Q: The target is a DUF3006 domain-containing protein from Bacillales, possibly a single domain of it. Its sequence: MRTMTKGQRYTLDRIDDGFYVFLYYENEQKELVIPVTELSAELTEGDVVELFIEDAHYKVRILQEETKDLQKKVENLLEKLKNKK
The binder is a minibinder of 94 residues. Its starting sequence: MSSRRARIREKFRSAILRLIRRLARSGRSNAEEIVEALMDVAEDPNIEDALDKLEKLLRAVEETSSDDEEDEIILSALRRLIRLLRRLIRAEKQ

This is the structural model for those sequences.
């Protein structure tokens, strides 16, 4: 069964003065800034999310597998560098 | 005075970690070399040495980006890190 979730993907770069600052997943030079009060989910830096608008409200979905994959990539990279020393 | 320097240091460390995360996503062939240099910068307690390392890293990335790829993200982030570190050095001398 395929889930057709229509949203733009982002990575949460930081939380800054009550704002989430997202980077577009495909172009990290583009930022999207959303007040934390406009999203009902609590997010952590590095979360990969889908974000879309329904009825003039932001809706966010944490992409758990993509988030874990990013975490693994970072961990693997750092472990490789430690072991080369 | 120490709280202001500590805040700039935390911003610098956070910016390094964010760049490492972006490099891990990128799949670039030179990502490991760049991350290794960034870790060396982050671990250096001498901020003037850290600045010299960052400036050398920026030059090295500039030399390998001759083919107009998506290197602007990395270069922009490196230049931002250099600006933050220069601010920290100035704050410590004042």
């Amino acid at each position: 069964m395929r889930t057709m979730t229509k949203g733009q993907r982002y990575t949460l770069d930081r939380i800054d003065d009550g704002f989430y600052v997202f980077l577009y997943y495909e172009n990290e030079q583009k930022e999207l800034v959303i007040p934390v009060t406009e999203l009902s989910a609590e997010l952590t830096e590095g979360d990969v999310v889908e974000l879309f608008i329904e009825d003039a409200h932001y809706k966010v979905r944490i992409l758990q597998e993509e988030t874990k994959d990013l975490q693994k990539k970072v961990e693997n990279l750092l472990e490789k560098l430690k072991n080369k020393k | 005075m120490s709280s202001r320097r500590a805040r700039i240091r935390e911003k610098f460390r956070s910016a390094i970690l964010r760049l490492i995360r972006r490099l891990a996503r990128s799949g670039r062939s030179n990502a490991e070399e760049i991350v290794e240099a960034l870790m060396d910068v982050a671990e250096d307690p001498n901020i003037e040495d850290a600045l010299d390392k960052l400036e050398k890293l920026l030059r090295a990335v500039e030399e390998t980006s001759s083919d107009d790829e998506e290197d602007e993200i990395i270069l922009s982030a490196l230049r931002r890190l250099i600006r933050l570190l220069r601010r920290l050095i100035r704050a410590e001398k004042q």
How does this first working design sit on the target?

A: No single placement emerges with confidence, so no binder residue can be assigned a dependable partner. Everything said here about structure and binding is computed, not measured, and whether any of these designs really binds is unknown.

Q: Take I8L+I73A, one edit in helix 1 and one in helix 4. What do they do?

A: Both edits trim or reshape greasy side chains whose original contacts are unclear. The variant is predicted neither to stabilize nor to destabilize the complex, so the working design stays. L8 finds no lasting partner on the target, and A73 only grazes the target's Q29. With so little contact at either position, a flat result is unsurprising.

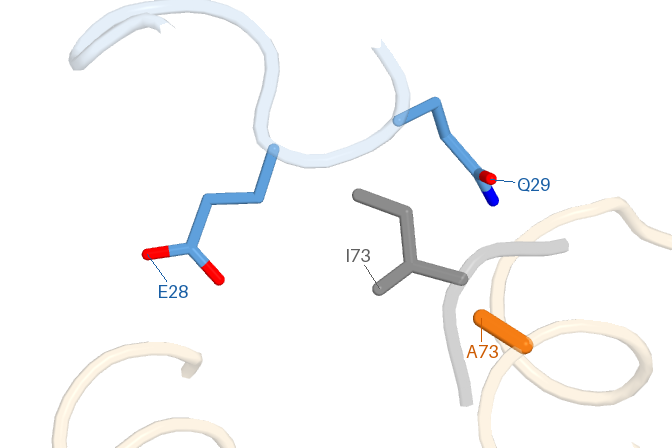
Close-up of I73A, with the old side chain gray, the new one orange and the target's E28 and Q29 blue. Here and below, any dashes link polar atoms that lie close in one sampled model; the text follows the consensus of the predictions, so the two can differ.

Q: What about E32R+I73L, in helices 2 and 4?

A: E32R swaps a negative charge for a positive one, while I73L keeps an oily side chain of similar size. Neither original residue has a reliable contact. Expected affinity is essentially unchanged, and the edits are not carried forward. The new side chains are no better placed, so the contacts give no reason.

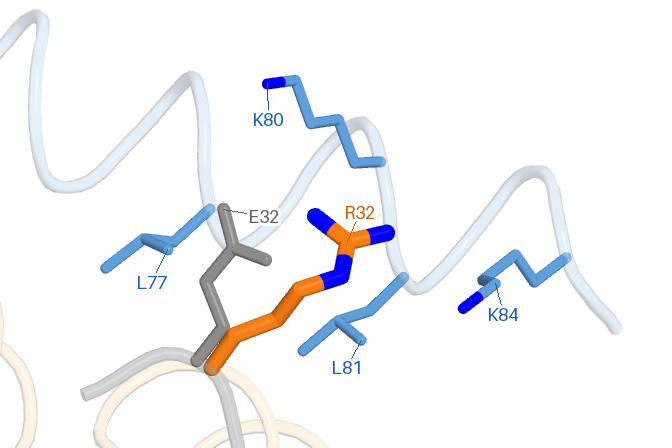
Close-up of E32R, with the target's L77, K80, L81 and K84.

Q: And K93R, near the end of helix 4?

A: This edit exchanges one positively charged side chain for another, at a position with no established role in binding. The modelled interface neither improves nor deteriorates, and K93 remains. R93 gains no dependable contact. Keeping the charge probably makes this a mild change.

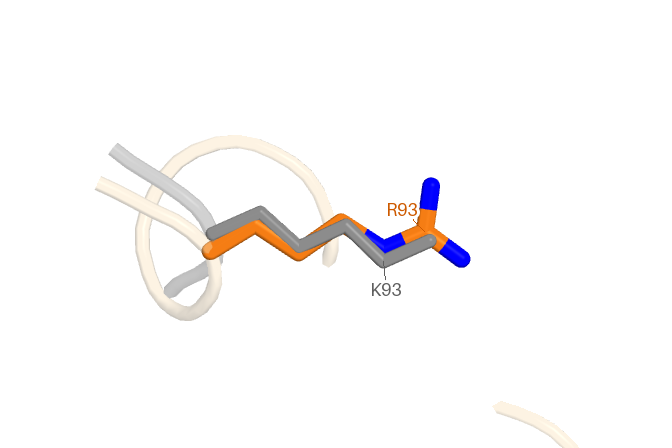
Close-up of K93R, where no target residue is close enough to be drawn.

Q: In helix 1, how does R21L fare?

A: R21 is long and positively charged, though its partner on the target is unresolved at this stage. Replacing it with leucine is predicted to destabilize the complex, so the working design keeps R21. L21 has no trustworthy contact either. The likely inference is that losing the positive charge costs more than the added greasiness returns.

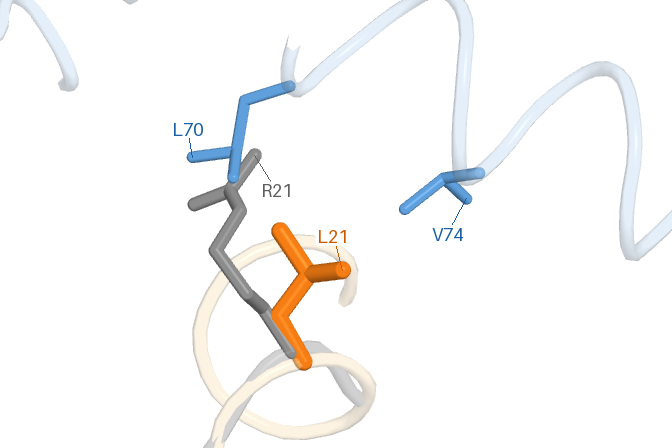
Close-up of R21L, with the target's L70 and V74.

Q: Next, E72K+I73T, neighbours in helix 4?

A: One edit reverses a charge and the other makes a greasy residue smaller and more polar. What E72 and I73 touch is uncertain. The pair is expected to leave affinity about where it was, and the working design is retained. Neither K72 nor T73 settles against the target in a way that would explain more.

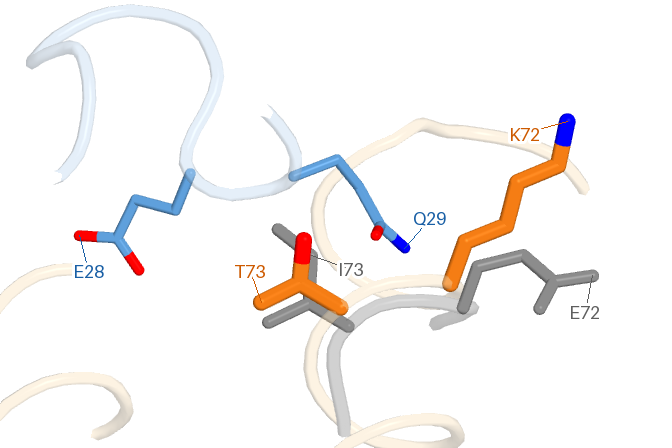
Close-up of I73T and E72K, with the target's E28 and Q29.

Q: R18Y puts an aromatic ring in helix 1. What follows?

A: R18 has no clearly defined contact to lose, yet the modelled interface deteriorates, and R18 stays. Y18 acquires no dependable partner. A tentative inference is that a bulky ring suits this position poorly.

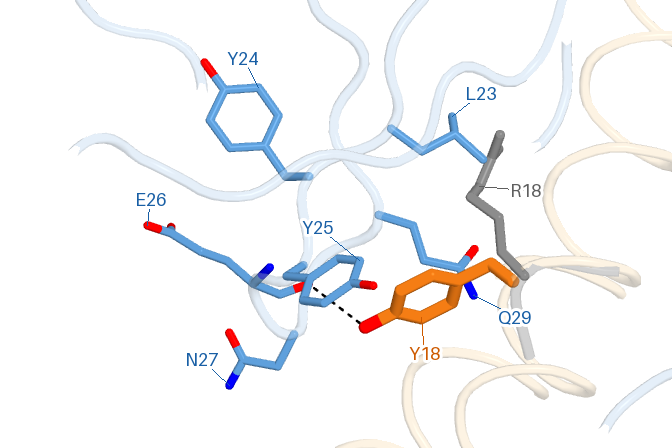
Close-up of R18Y, with the target's L23, Y24, Y25, E26, N27 and Q29.

Q: How about R22W+E72D, spanning helices 1 and 4?

A: R22W trades a positive charge for a large aromatic side chain; E72D keeps the negative charge but shortens its reach. The contacts of both originals are unsettled. Together the edits are expected to reduce affinity, so neither is adopted. No firm contact appears at W22 or D72. Loss of the charge at position 22 may contribute, but the pair cannot be separated.

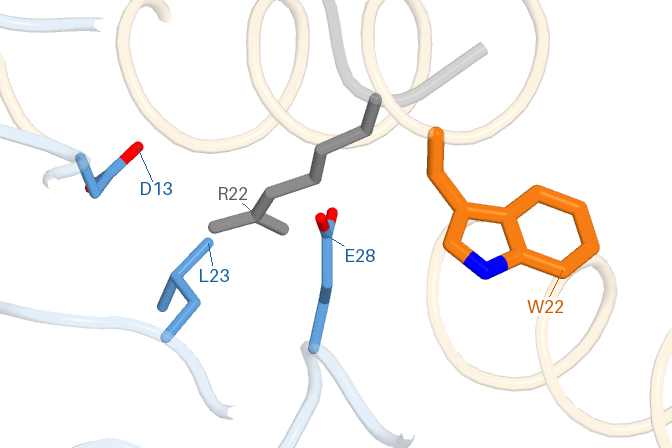
Close-up of R22W, with the target's D13, L23 and E28.

Q: What does S29D do in the loop after helix 1?

A: It adds a negative charge where a small polar residue sits, with no known contact beforehand. The complex is predicted to be about as stable as before, and S29 is kept. D29 forms no identifiable contact, which fits a position with little part in binding.

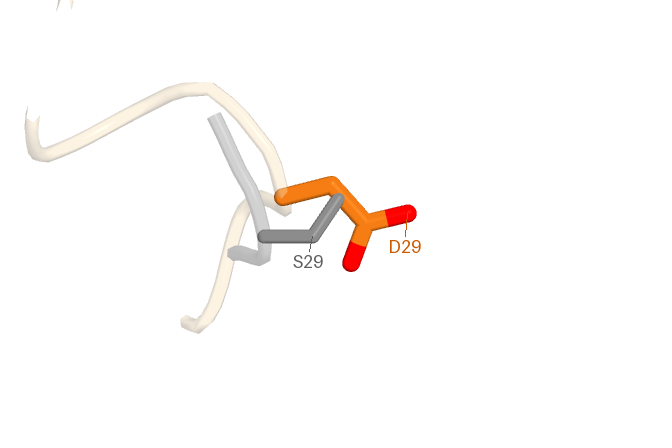
Close-up of S29D, where no target residue is close enough to be drawn.

Q: Now E72V on its own?

A: Here a charged residue of unclear contacts becomes a greasy one. Affinity is expected to hold level, leaving the working design as it is. V72 gains no reliable partner, so there is no contact-based case for either side chain.

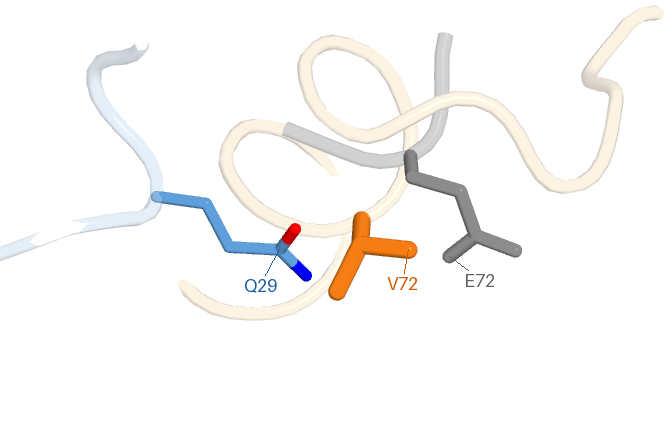
Close-up of E72V, with the target's Q29.

Q: And R18I+R22A, two arginines one helical turn apart?

A: The edits remove two positive charges from helix 1, leaving a branched greasy side chain at 18 and a very small one at 22. Neither arginine has a confidently placed contact. The variant is predicted to destabilize the complex and is set aside. I18 and A22 are equally unplaced. Lost charge is a plausible cause, though the share of each edit is unknown.

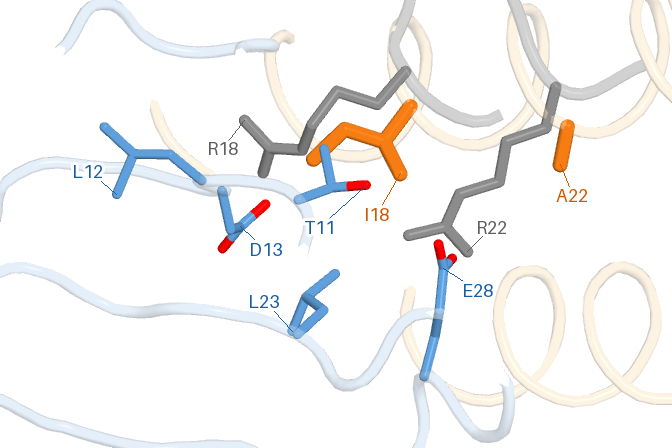
Close-up of R18I and R22A, with the target's T11, L12, D13, L23 and E28.

Q: What of V35A+I73L, in helices 2 and 4?

A: V35A shrinks a greasy side chain and I73L reshapes another, both from residues with no assured target contact. The modelled interface holds steady, and the original pair stays. A35 and L73 offer no clear new contacts, so the lack of change has no specific explanation.

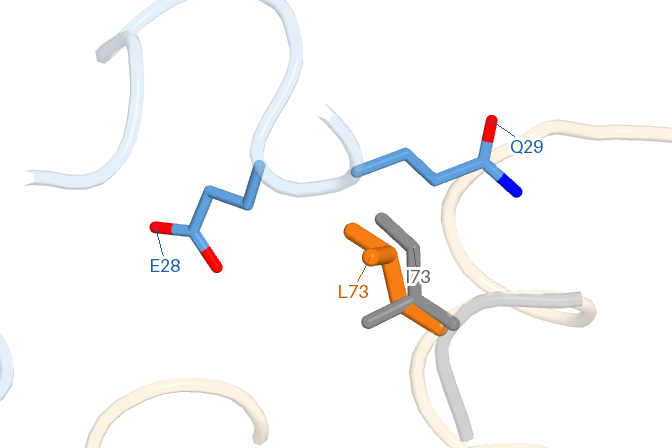
Close-up of I73L, with the target's E28 and Q29.

Q: R18K+V35Y keeps the charge at 18 but adds a ring at 35. Result?

A: The starting contacts of R18 and V35 are both unresolved. The combination is expected to reduce affinity, so the working design does not change. K18 and Y35 have no dependable partners. Since the charge at 18 is preserved, the larger ring at 35 is a possible culprit, but no variant isolates it.

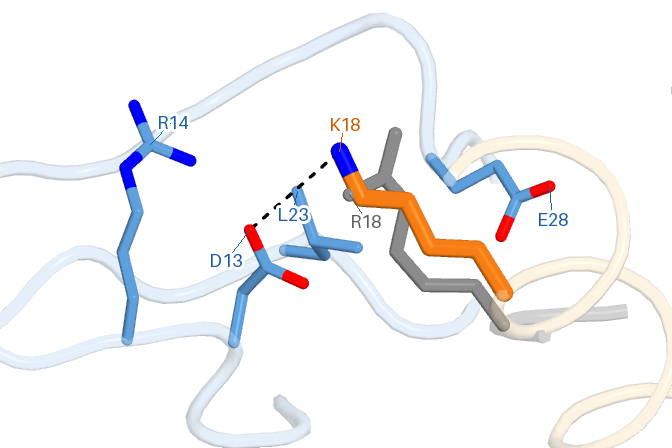
Close-up of R18K, with the target's D13, R14, L23 and E28.

Q: And R25H+V35W?

A: R25H replaces a long, reliably charged side chain with a shorter one that is often neutral; V35W introduces a much larger aromatic. Neither original has a settled contact. The modelled interface deteriorates, and both edits are dropped. H25 and W35 find no secure place. Weaker charge and excess bulk are both possible reasons.

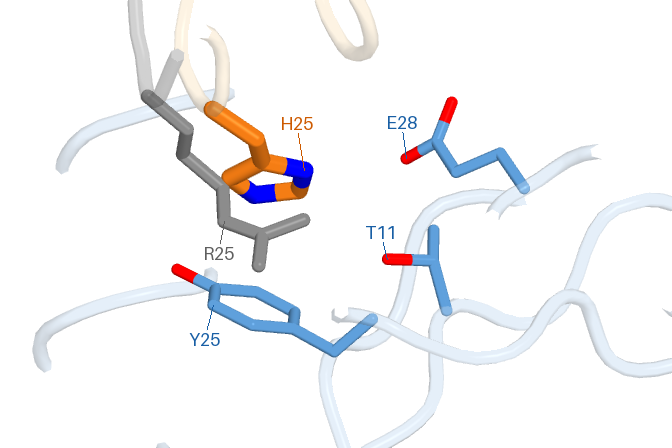
Close-up of R25H, with the target's T11, Y25 and E28.

Q: What happens with A24Y+E32I?

A: A small residue in helix 1 becomes a bulky ring, and a charged one in helix 2 becomes greasy. Their earlier contacts are unknown. The pair is predicted to destabilize the complex, leaving A24 and E32 in place. Y24 and I32 show no firm contact. Crowding at 24 or the missing charge at 32 could be responsible.

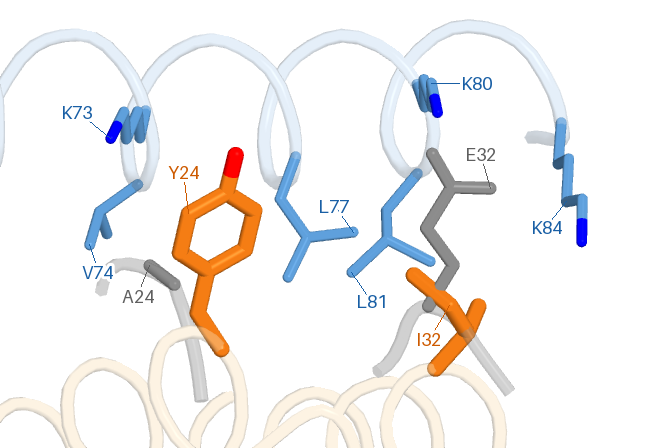
Close-up of A24Y and E32I, with the target's K73, V74, L77, K80, L81 and K84.

Q: Consider R18A+I73M, in helices 1 and 4.

A: R18A cuts a long charged side chain back to a small one; I73M substitutes a flexible greasy side chain. Neither original has a defined partner. The variant is predicted to stabilize the complex by a large margin and becomes the working design. A18 now rests against the target's D13, and M73 against its Q29. A small residue may simply fit better beside D13, but the gain belongs to the pair.

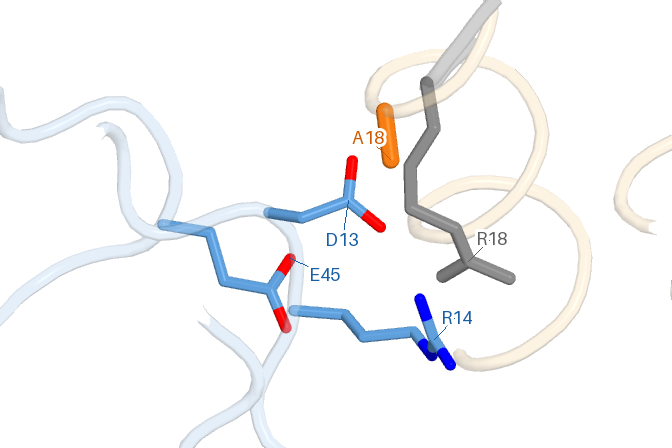
Close-up of R18A, with the target's D13, R14 and E45.

Q: On that design, what does R21G+R25K do?

A: R21 hydrogen-bonds to the backbone of the target's D13 and lies against E45, G46 and V74. R25 hydrogen-bonds to the backbone of Y25, forms a salt bridge with E28, and touches Y25 and L70. The edits are expected to reduce affinity greatly, so both arginines stay. G21 and K25 have no confidently placed contacts. Glycine cannot replace the side-chain contacts of R21; lysine keeps the charge at 25, so its share of the loss is uncertain.

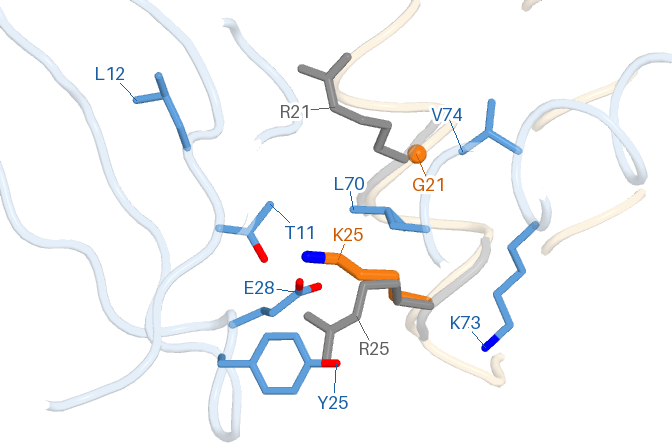
Close-up of R25K and R21G, with the target's T11, L12, Y25, E28, L70, K73 and V74.

Q: And R21D+E70L?

A: R21 has the contacts just described, while E70 in helix 4 merely brushes the target's Q29. The modelled interface deteriorates badly, and the working design stands. Neither D21 nor L70 of the binder keeps a dependable contact. A negative charge at 21 would probably be repelled by the target's D13 and E45, though E70L was changed at the same time.

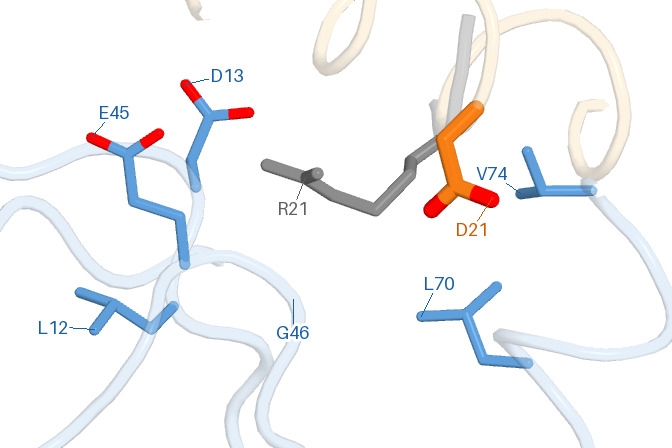
Close-up of R21D, with the target's L12, D13, E45, G46, L70 and V74.

Q: What about E69N+M73A, both in helix 4?

A: E69 and M73 each lie against the target's Q29. The variant is predicted to stabilize the complex, and it becomes the working design. N69 hydrogen-bonds to the backbone of E26 and touches N27, while A73 sits against E28. Elsewhere, I20 gains contact with V74, but M39 gives up L78, L81 and K82. Removing a negative charge near the target's E26 and E28 may help; the two edits' effects remain unseparated.

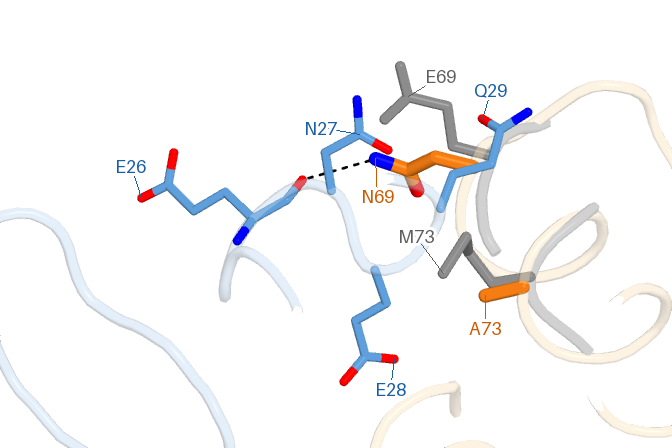
Close-up of E69N and M73A, with the target's E26, N27, E28 and Q29.

Q: Finally, A18G in helix 1?

A: A18 has only a light contact with the target's D13. Removing its methyl group is expected to enhance affinity, so G18 enters the working design. The contact with D13 is just as light as before, so it does not explain the gain. Less bulk at 18 is a reasonable but unproven inference.

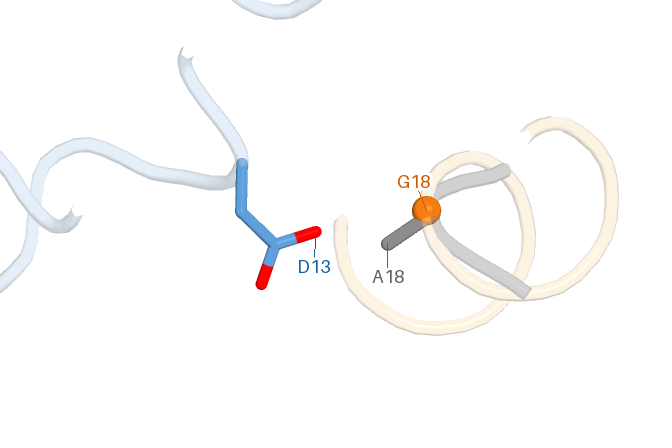
Close-up of A18G, with the target's D13.

Q: Which design is best overall, and what does it look like?

A: It is the last working design, carrying R18G, E69N and I73A relative to the start. It is predicted to bind far better than the starting design, with a confident modelled interface. Its sequence: MSSRRARIREKFRSAILGLIRRLARSGRSNAEEIVEALMDVAEDPNIEDALDKLEKLLRAVEETSSDDNEDEAILSALRRLIRLLRRLIRAEKQ

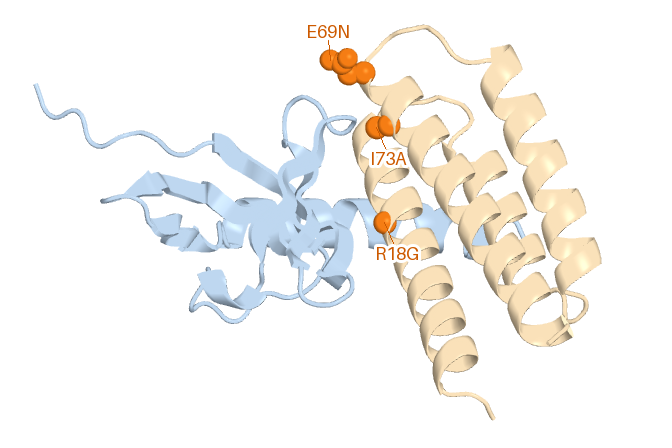
The whole final complex, target pale blue and binder pale orange, with the side chains that differ from the start as orange spheres.

Q: What, then, does this target want from a binder?

A: The predictions favor a positively charged helix 1 against the target's acidic patches. R21 hydrogen-bonds to the backbone of D13; R25 does so to the backbone of Y25 and pairs with E28. R22 pairs with D13, and K11 with D16 and D17. Position 21 has the clearest support: leucine alone is unfavorable, and glycine and aspartate each appear in strongly unfavorable pairs. For R22 and R25, every tested replacement comes with another edit, so keeping arginine is sensible but less certain.

Position 18 favors a small residue, with glycine ahead of alanine. A24 also lies close to the target, against K73 and V74, so a bulky ring there looks risky.

Helix 2 meets the target's long helix. V35 offers a modest greasy surface to L77 and L81, and E32 pairs with K80. Tyrosine and tryptophan at 35 appear only in losing pairs, which advises caution about large rings without proving them at fault. Arginine at 32 makes no difference in the starting design, so that charge pairing is not shown to be essential.

In helix 4, N69 and A73 suit the polar loop around N27, E28 and Q29, though their benefit was predicted jointly. E72 also touches Q29, but lysine and valine were neutral there before the pose was settled, so its identity seems less critical. The main things to avoid are losing the positive charge at 21, placing a negative charge there, and adding bulk at 18.